A nanobody against the methyltransferase CheR

A phenylalanine on a beta strand marks the site examined here on CheR, the chemotaxis protein methyltransferase of Pseudomonadota. Leucine, methionine and glutamate accompany it on the strands, and a nearby loop presents proline, aspartate and leucine in succession. The structures and binding effects described here all come from prediction rather than measurement.

Target sequence: MPEYKIKHLRGYSNPLRIWSAASSSGEEAYSLAMVCDDVLGTMEWEILGSDINSSILDKARLGLYEMSRIEGIPQAYLKRYCLKGIGSHSGQLLVDASLRNKVFFMRLNLNDYLPDLGGFDIIFLRNVLIYFEMATKQKVVSRVLKRLNPGGWFFVSHSESLNGIQHDLVQQAPAVYRKEAAA

Starting nanobody sequence: QVQLVESGGGVVQPGRSLRLSCAASGFAFELFYMGWYRQAPGKQRELVASINNGGTTINYADSVKGRFTISRDNSKNTMYLQMNSLKPEDTAVYYCARAPGFIALPGGSYAYWGQGTQVTVSS

Predicted complex (target, then binder):
């Protein structure tokens, strides 16, 4: 989890805006929400989760998950931010309403022109670039990066890179990039 | 380019009504939290009313509750402020404001402003 990066976000926008650009059923977006609530105190934040699949976004909005599908979330976060299911929901977890209310899910096709979503301080484009040919990767990355604020952070999955793609970001670590602050 | 254009201001007598409109363009209006602010001469700009993207969460300043109604029509990219029972203390420039994001946060400030429309309530 990028907990360290979120904790050290000085001089960023208010609210802090994070985009999970291939959010699927929402596990990434809610994991980020837990980190934000834990480390940001009274600082305002919001998360956009987007996917091309409307049905998966309906599941994401519910915030209801099988416990077996919630890997990598610390037990303390599960206890603090989730309600354990009982009866017909045994074996499931429900993300607390206070977090669900700060995550907005919408359908977006990254291979099309995007509406004006405003600027984001952190963008995750994970586990999606592998499905595109290089020319399409270039277009998708360029469109997404127009929404990255100066000084912002851009994440791909560890199995992905921006090699062969034109961009103005500075690589900070494998799969981790930063847009320089405004001059 | 984000544009917010207010209209509907004017000079009216106390007790009368005005309806302000904010025409929005250059962004996905239906996604953003919106609000009305006002600034009287010599005063700080203050929040009058706010409305979320779906119109289900609405807030008013105490000084206007029961007299003003905020609304929006996402199909027309327009936000409104119906101002009834106007008082001289409502005299101000009224500004349409767009939040920087989709979800209103307590105590947040709006990032994008219109030019304002003057409302003057005098006998």
């Amino acid at each position: 989890m990028p907990e360290y990066k979120i904790k050290h976000l000085r001089g960023y926008s208010n609210p802090l805006r994070i985009w999970s650009a291939a959010s699927s059923s929402g596990e990434e977006a809610y994991s980020l929400a837990m980190v934000c609530d834990d480390v940001l105190g009274t600082m305002e934040w919001e998360i956009l989760g987007s996917d091309i699949n409307s049905s998966i976004l309906d599941k994401a909005r519910l915030g209801l998950y099988e416990m077996s599908r919630i890997e990598g979330i610390p037990q303390a976060y599960l206890k603090r931010y989730c309600l354990k299911g009982i009866g017909s929901h045994s074996g499931q977890l429900l993300v607390d309403a206070s977090l669900r209310n700060k995550v907005f899910f919408m359908r977006l096709n990254l291979n099309d022109y995007l509406p004006d979503l405003g600027g984001f301080d952190i963008i995750f484009l994970r586990n999606v670039l592998i499905y595109f040919e290089m020319a399409t990767k270039q277009k998708v990355v360029s469109r997404v990066l127009k929404r990255l604020n100066p000084g912002g952070w851009f994440f791909v999955s560890h199995s992905e890179s921006l090699n062969g793609i034109q961009h103005d970001l500075v690589q900070q670590a494998p799969a981790v990039y930063r847009k320089e602050a405004a001059a | 380019q984000v544009q917010l254009v207010e209209s509907g201001g004017g000079v009216v007598q106390p007790g009368r009504s005005l309806r302000l409109s904010c025409a929005a363009s250059g962004f996905a209006f239906e996604l953003f939290y919106m609000g009305w602010y006002r600034q009287a001469p010599g005063k700080q700009r203050e929040l009058v009313a706010s409305i979320n993207n779906g119109g289900t969460t609405i807030n008013y300043a105490d000084s206007v509750k029961g007299r003003f109604t905020i609304s929006r029509d996402n199909s027309k990219n327009t936000m409104y402020l119906q101002m009834n029972s106007l008082k001289p203390e409502d005299t101000a420039v009224y500004y349409c404001a767009r939040a920087p994001g989709f979800i209103a946060l307590p105590g947040g400030s709006y990032a994008y402003w219109g030019q304002g429309t003057q409302v003057t309530v005098s006998s």

Residues are numbered sequentially along each chain, not by an antibody scheme. In the starting model, the binder's CDR1 loop set Phe27 against target Asp116, Ala28 against Pro115, Leu31 against Met106 and Phe32 against Leu117. In CDR3, Phe102 and Ile103 made backbone hydrogen bonds to target Glu46, the Phe102 ring lay on target Leu48 and Phe104, and Leu105 met target Pro15 and Glu44. Each candidate was compared with the baseline, the best design up to that point.

The first candidate changed Phe32 to Leu in CDR1 and was a poorer predicted binder. The ring had rested on Leu117 in the target loop, whereas the variant could not be placed reliably on CheR. Leucine is still hydrophobic, so the size or flat face of phenylalanine may have mattered.

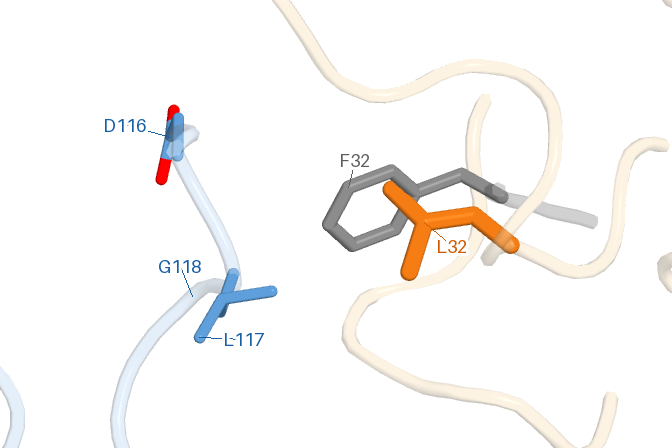
Phe32 to Leu, with the old side chain in gray, the new one in orange, and target Asp116, Leu117 and Gly118 in blue. Only one of the repeated predictions is pictured each time, with dashes for its possible hydrogen bonds; the text counts only contacts that most of the models share.

With Ile103 to Phe in CDR3, computed binding went down. Isoleucine had made a backbone hydrogen bond to target Glu46, and no dependable complex emerged after the replacement. Phenylalanine offers the same backbone groups, which suggests that its rigid ring was the difficulty.

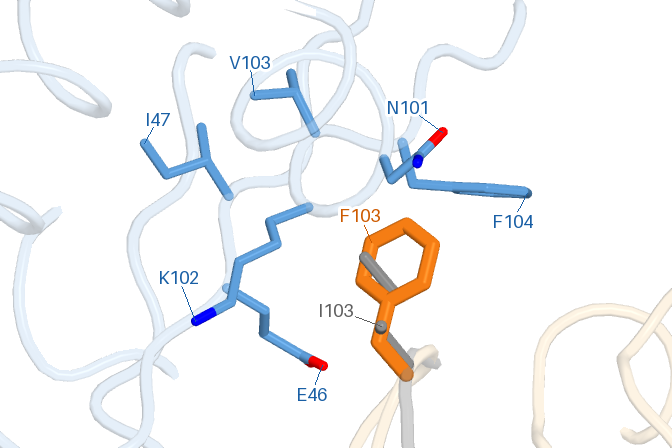
Ile103 to Phe, near target Glu46, Lys102 and Phe104.

Next door, Phe102 to Leu came out behind in the prediction. The original residue had combined a backbone hydrogen bond to target Glu46 with packing against Leu48 and Phe104. With leucine the binder's position became uncertain, perhaps because the smaller side chain could not span these hydrophobic residues on separate strands.

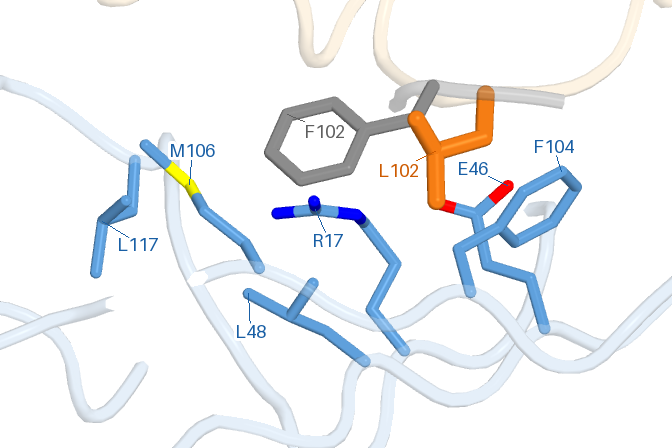
Phe102 to Leu, shown with target Glu46, Leu48 and Phe104.

In CDR2, the predicted effect of Asn53 to Trp was negative. Asparagine had only grazed target Phe104. An indole could in principle extend such a contact into aromatic packing, but the model found no convincing arrangement, and there may have been too little room for it.

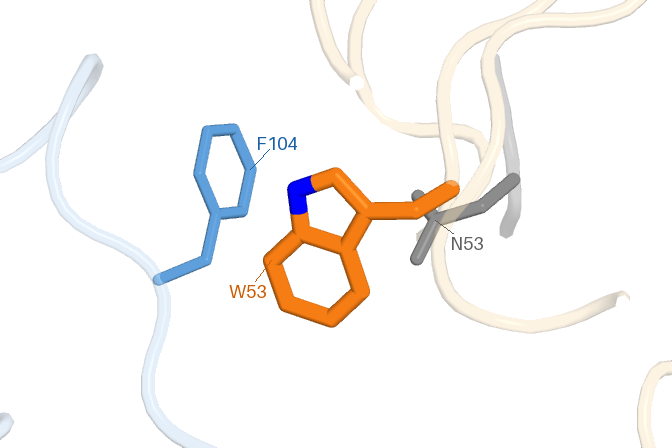
Asn53 to Trp, beside target Phe104.

Changing Pro106 to Leu in CDR3 lowered computed binding. Proline had made only glancing contact with target Glu44, yet the variant lacked a well-defined placement. Because proline restricts the backbone, its contribution may have been to shape the binder loop.

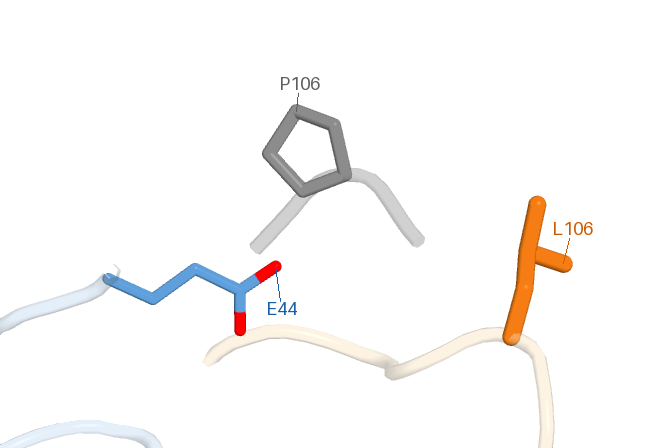
Pro106 to Leu, overlaid near target Glu44.

Phe102 to Val gave a poorer predicted binder. Valine is short and branches close to the backbone, so it probably could not reach across target Leu48 and Phe104 as the ring had. The complex was too uncertain to show whether the hydrogen bond to target Glu46 survived.

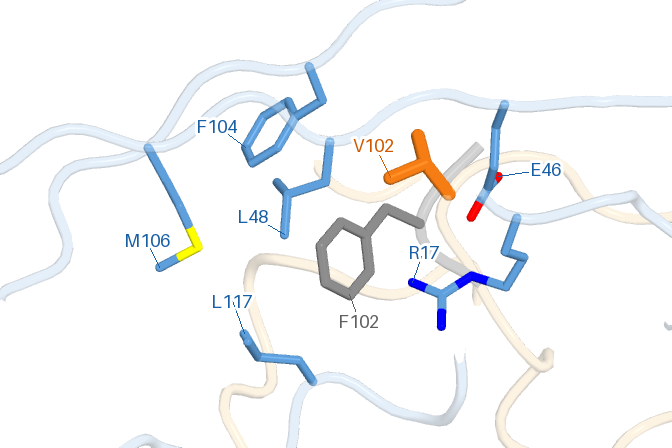
Phe102 to Val, with Glu46, Leu48 and Phe104 of the target.

The candidate carrying Asn53 to Met fell behind the baseline in the prediction. The light touch on target Phe104 gave way to an unresolved binding mode. Methionine is flexible and often sits well against aromatic rings, so rigid bulk like that of tryptophan seemed not to be the only problem at this position.

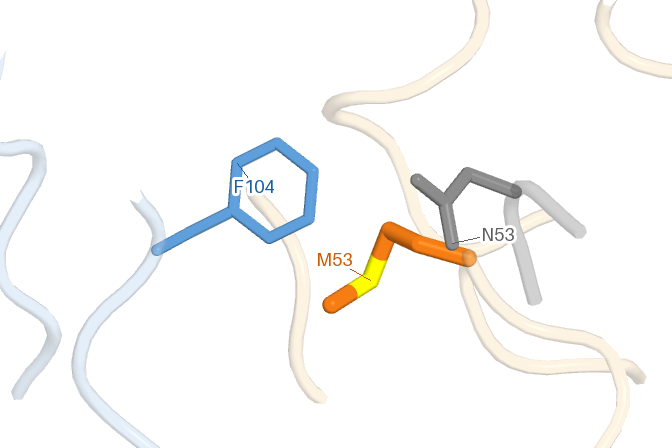
Asn53 to Met, next to target Phe104.

Computed binding went down for Phe32 to Asn. A small polar amide took the place of the ring that had covered target Leu117, and the binder had no trustworthy placement. Together with the leucine result, this suggested a need for a broad nonpolar surface against the target loop.

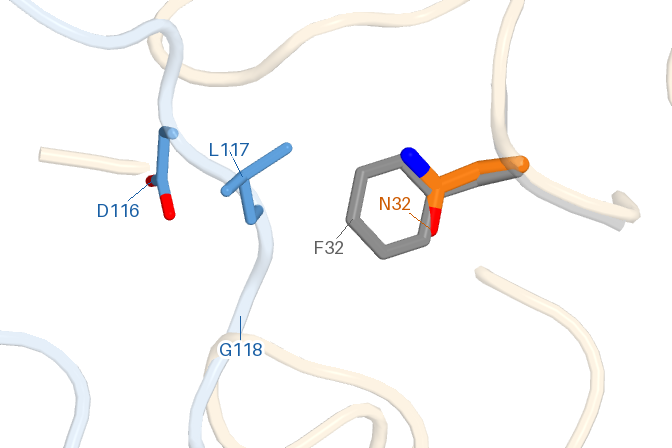
Phe32 to Asn, overlaid beside target Asp116, Leu117 and Gly118.

Gly107 to Arg in CDR3 left predicted binding about level. Neither residue kept a steady contact with CheR, which probably explains why so large a change in size and charge was tolerated. The replacement was not retained, and the starting design remained the baseline.

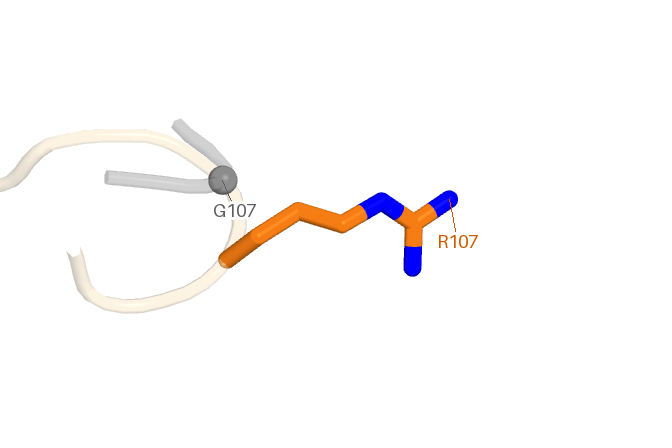
Gly107 to Arg, with no target residue near enough to be drawn.

For Phe102 to Tyr, the predicted effect was negative. Tyrosine kept the ring that had lain on target Leu48 and Phe104 and added only a hydroxyl, yet the model no longer settled on a complex. Burying that group without a hydrogen-bond partner would be costly, and it may also have made the side chain too long.

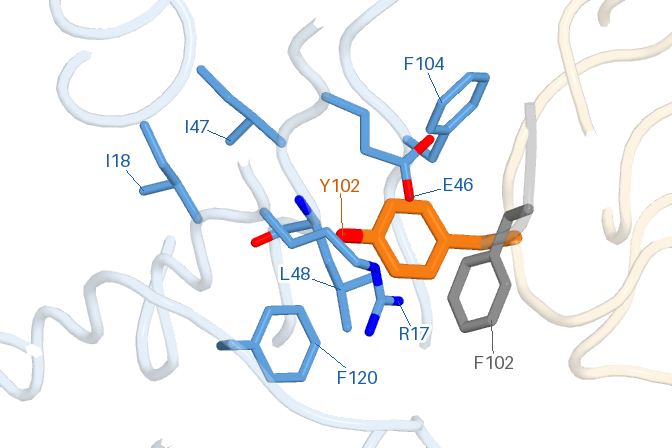
Phe102 to Tyr, among target Arg17, Glu46, Leu48, Phe104 and Phe120.

Gly101 to Ala, also in CDR3, came out behind in the prediction. Glycine had brushed target Arg17 and Glu46, while the contacts of alanine could not be assigned with confidence. Even a methyl group may have crowded these strand residues, or the loop may have needed backbone angles that favor glycine.

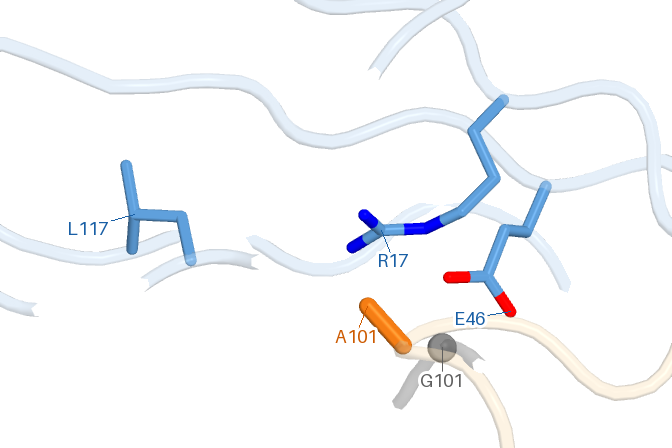
Gly101 to Ala, overlaid near target Arg17, Glu46 and Leu117.

Asn53 to Asp made the nanobody a poorer predicted binder. The side chain that had skimmed target Phe104 kept nearly the same shape but acquired a negative charge, and no reliable complex resulted. A carboxylate is costly to strip of water beside a nonpolar ring, which offers one possible explanation.

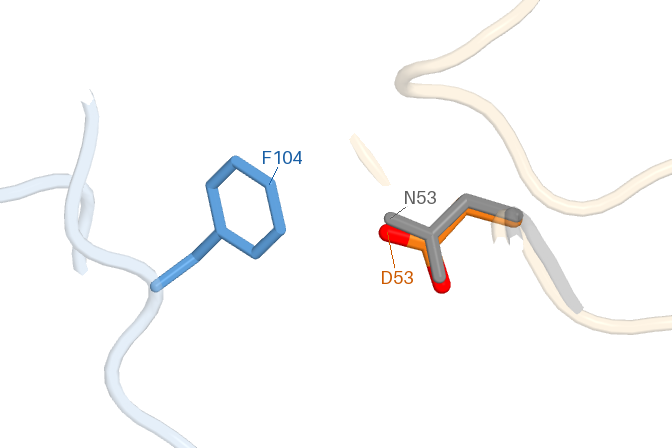
Asn53 to Asp, overlaid beside target Phe104.

When Ala28 was changed to His in CDR1, computed binding dropped. The alanine had fitted against target Pro115, and the variant's placement was doubtful. An imidazole is both larger and more polar than a methyl group and may have kept CDR1 from approaching the target loop closely.

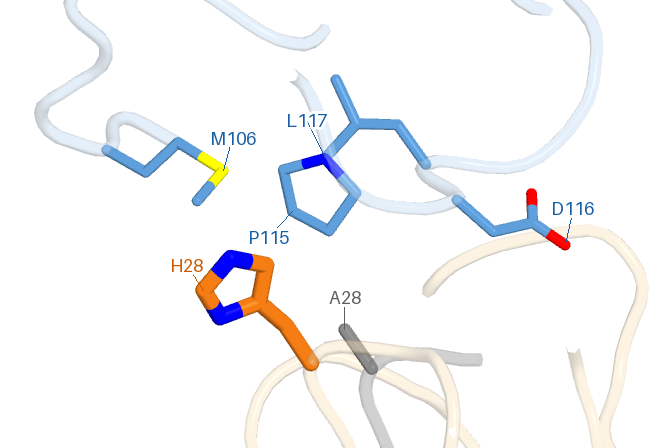
Ala28 to His, with target Met106, Pro115, Asp116 and Leu117.

Gly54 to Gln in CDR2 came out ahead in the prediction and became the new baseline. Neither glycine nor glutamine held a persistent target contact at this stage, so the contacts did not explain the gain. An effect on the conformation of CDR2 was possible, since glutamine allows the backbone less freedom.

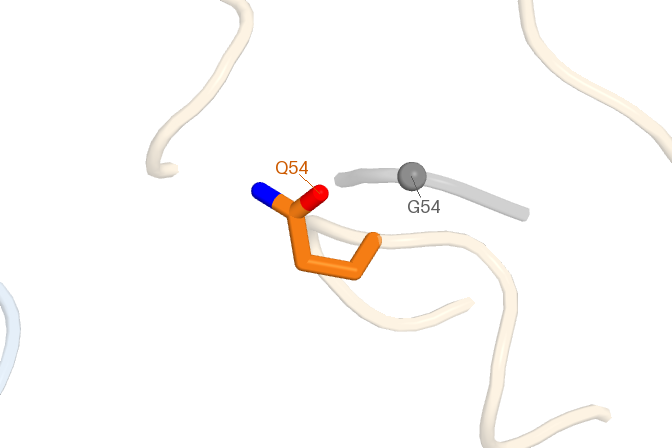
Gly54 to Gln, with no target residue close enough to appear.

On the baseline containing Gln54, Gly101 to Gln was a far poorer predicted binder. Glycine's faint contact with target Arg17 and Glu46 was replaced by no credible arrangement. Alanine had already been unfavorable here, and the heavier loss with a longer side chain was consistent with a shortage of space, although the baselines differed.

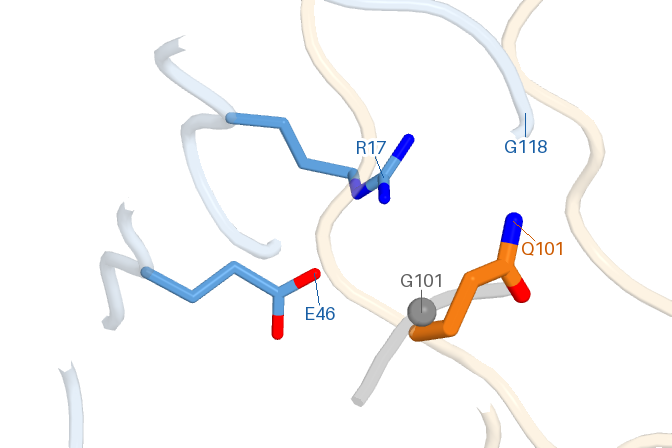
Gly101 to Gln, overlaid near target Arg17, Glu46 and Gly118.

With Phe27 to Met in CDR1, computed binding went up. Phenylalanine had pressed against target Asp116, whereas methionine only brushed Pro115 and Asp116. Meanwhile, binder Arg98 gained a salt bridge to that same aspartate. Removing the ring may have opened the carboxylate to a positively charged partner, which suits it better than an aromatic surface does. Met27 joined Gln54 in the baseline.

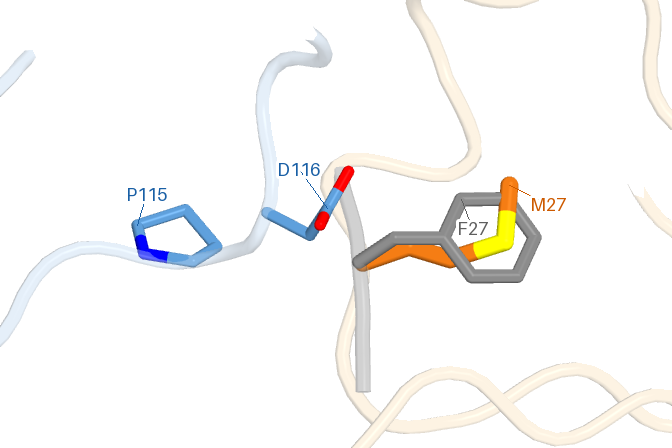
Phe27 to Met, beside target Pro115 and Asp116.

Asn53 to Asp was tried again on this baseline, and the predicted effect was negative. By now asparagine lay against target Phe104, and aspartate did too. Elsewhere, binder Gly26 lost a backbone-to-backbone hydrogen bond with target Asp116, and binder Phe102 lost contact with target Arg17. Binder Leu31 moved from target Met106 to Leu48 and Phe104, while binder Glu30 also reached Phe104. The charge beside the ring or the lost hydrogen bond may have outweighed the new packing. Asn53 was kept.

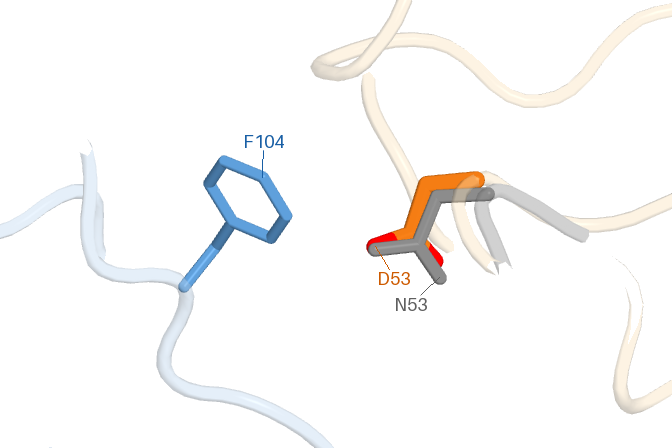
Asn53 to Asp, shown with Phe104 of the target.

Ile103 to Arg produced a better predicted binder and was carried forward. Isoleucine had been touching target Pro15 and Phe104. Arginine preserved the backbone hydrogen bond to target Glu46 and lay against both Glu46 and the helix residue Lys102. Attraction to the glutamate may have outweighed repulsion from the nearby lysine, although no salt bridge was identified. Binder Ala28 and Leu31 left target Met106, and binder Phe102 left Arg17. Binder Glu30 and Leu31 gained the same contacts as in the preceding, poorer candidate, so that rearrangement alone was unlikely to explain the gain.

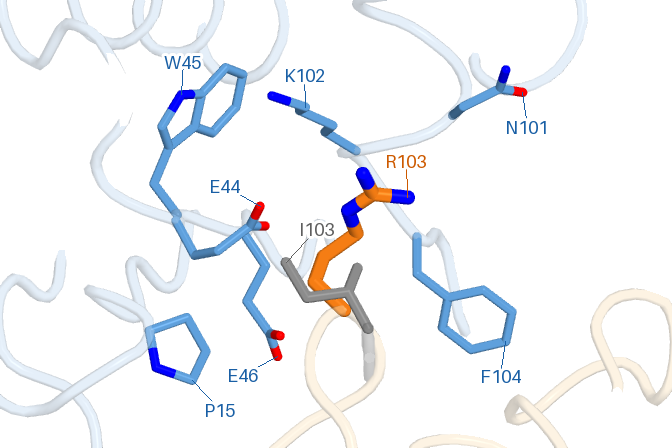
Ile103 to Arg, among target Pro15, Glu46, Lys102 and Phe104.

The best design overall combined Gly54 to Gln, Phe27 to Met and Ile103 to Arg. It was a far better predicted binder than the starting nanobody, and its interface was modelled with confidence.

Final nanobody sequence: QVQLVESGGGVVQPGRSLRLSCAASGMAFELFYMGWYRQAPGKQRELVASINNQGTTINYADSVKGRFTISRDNSKNTMYLQMNSLKPEDTAVYYCARAPGFRALPGGSYAYWGQGTQVTVSS

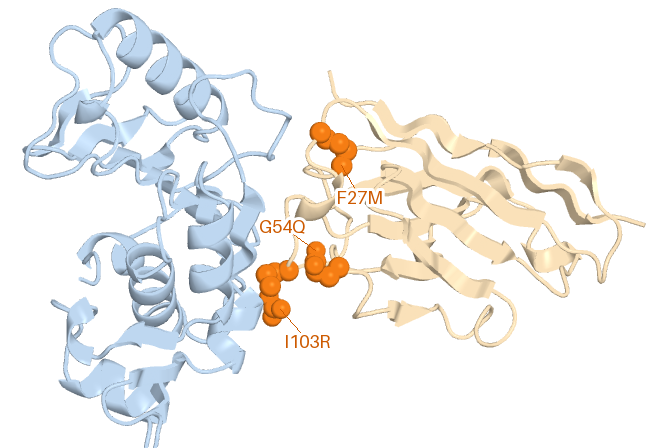
The whole final complex, with CheR in pale blue, the nanobody in pale orange, and the side chains that differ from the start as orange spheres.

Along the target's strands, the predictions favored phenylalanine at binder position 102 over leucine, valine or tyrosine. In the final model it lay against target Glu46, Ile47, Lys102, Val103 and Phe104, and both it and binder Arg103 made backbone hydrogen bonds to Glu46. Position 103 did best with that long, flexible, positive side chain and poorly with an aromatic ring. Target Phe104 was further enclosed by binder Glu30, Leu31 and Gln54, the glutamine having come into contact only after its introduction.

At the target loop, the predictions favored an aromatic Phe32 against target Leu117 and Gly118, and a small Ala28 against Pro115. Target Asp116 was held by backbone hydrogen bonds from binder Gly26 and Ala28, packing from framework Val2, and the Arg98 salt bridge that appeared with a flexible methionine at position 27. The changes to avoid, on this computed evidence, were adding a side chain at binder Gly101, giving up the phenylalanine at 32 or 102, enlarging Ala28, exchanging Pro106 for leucine, and replacing the small neutral Asn53 with a bulky or acidic residue.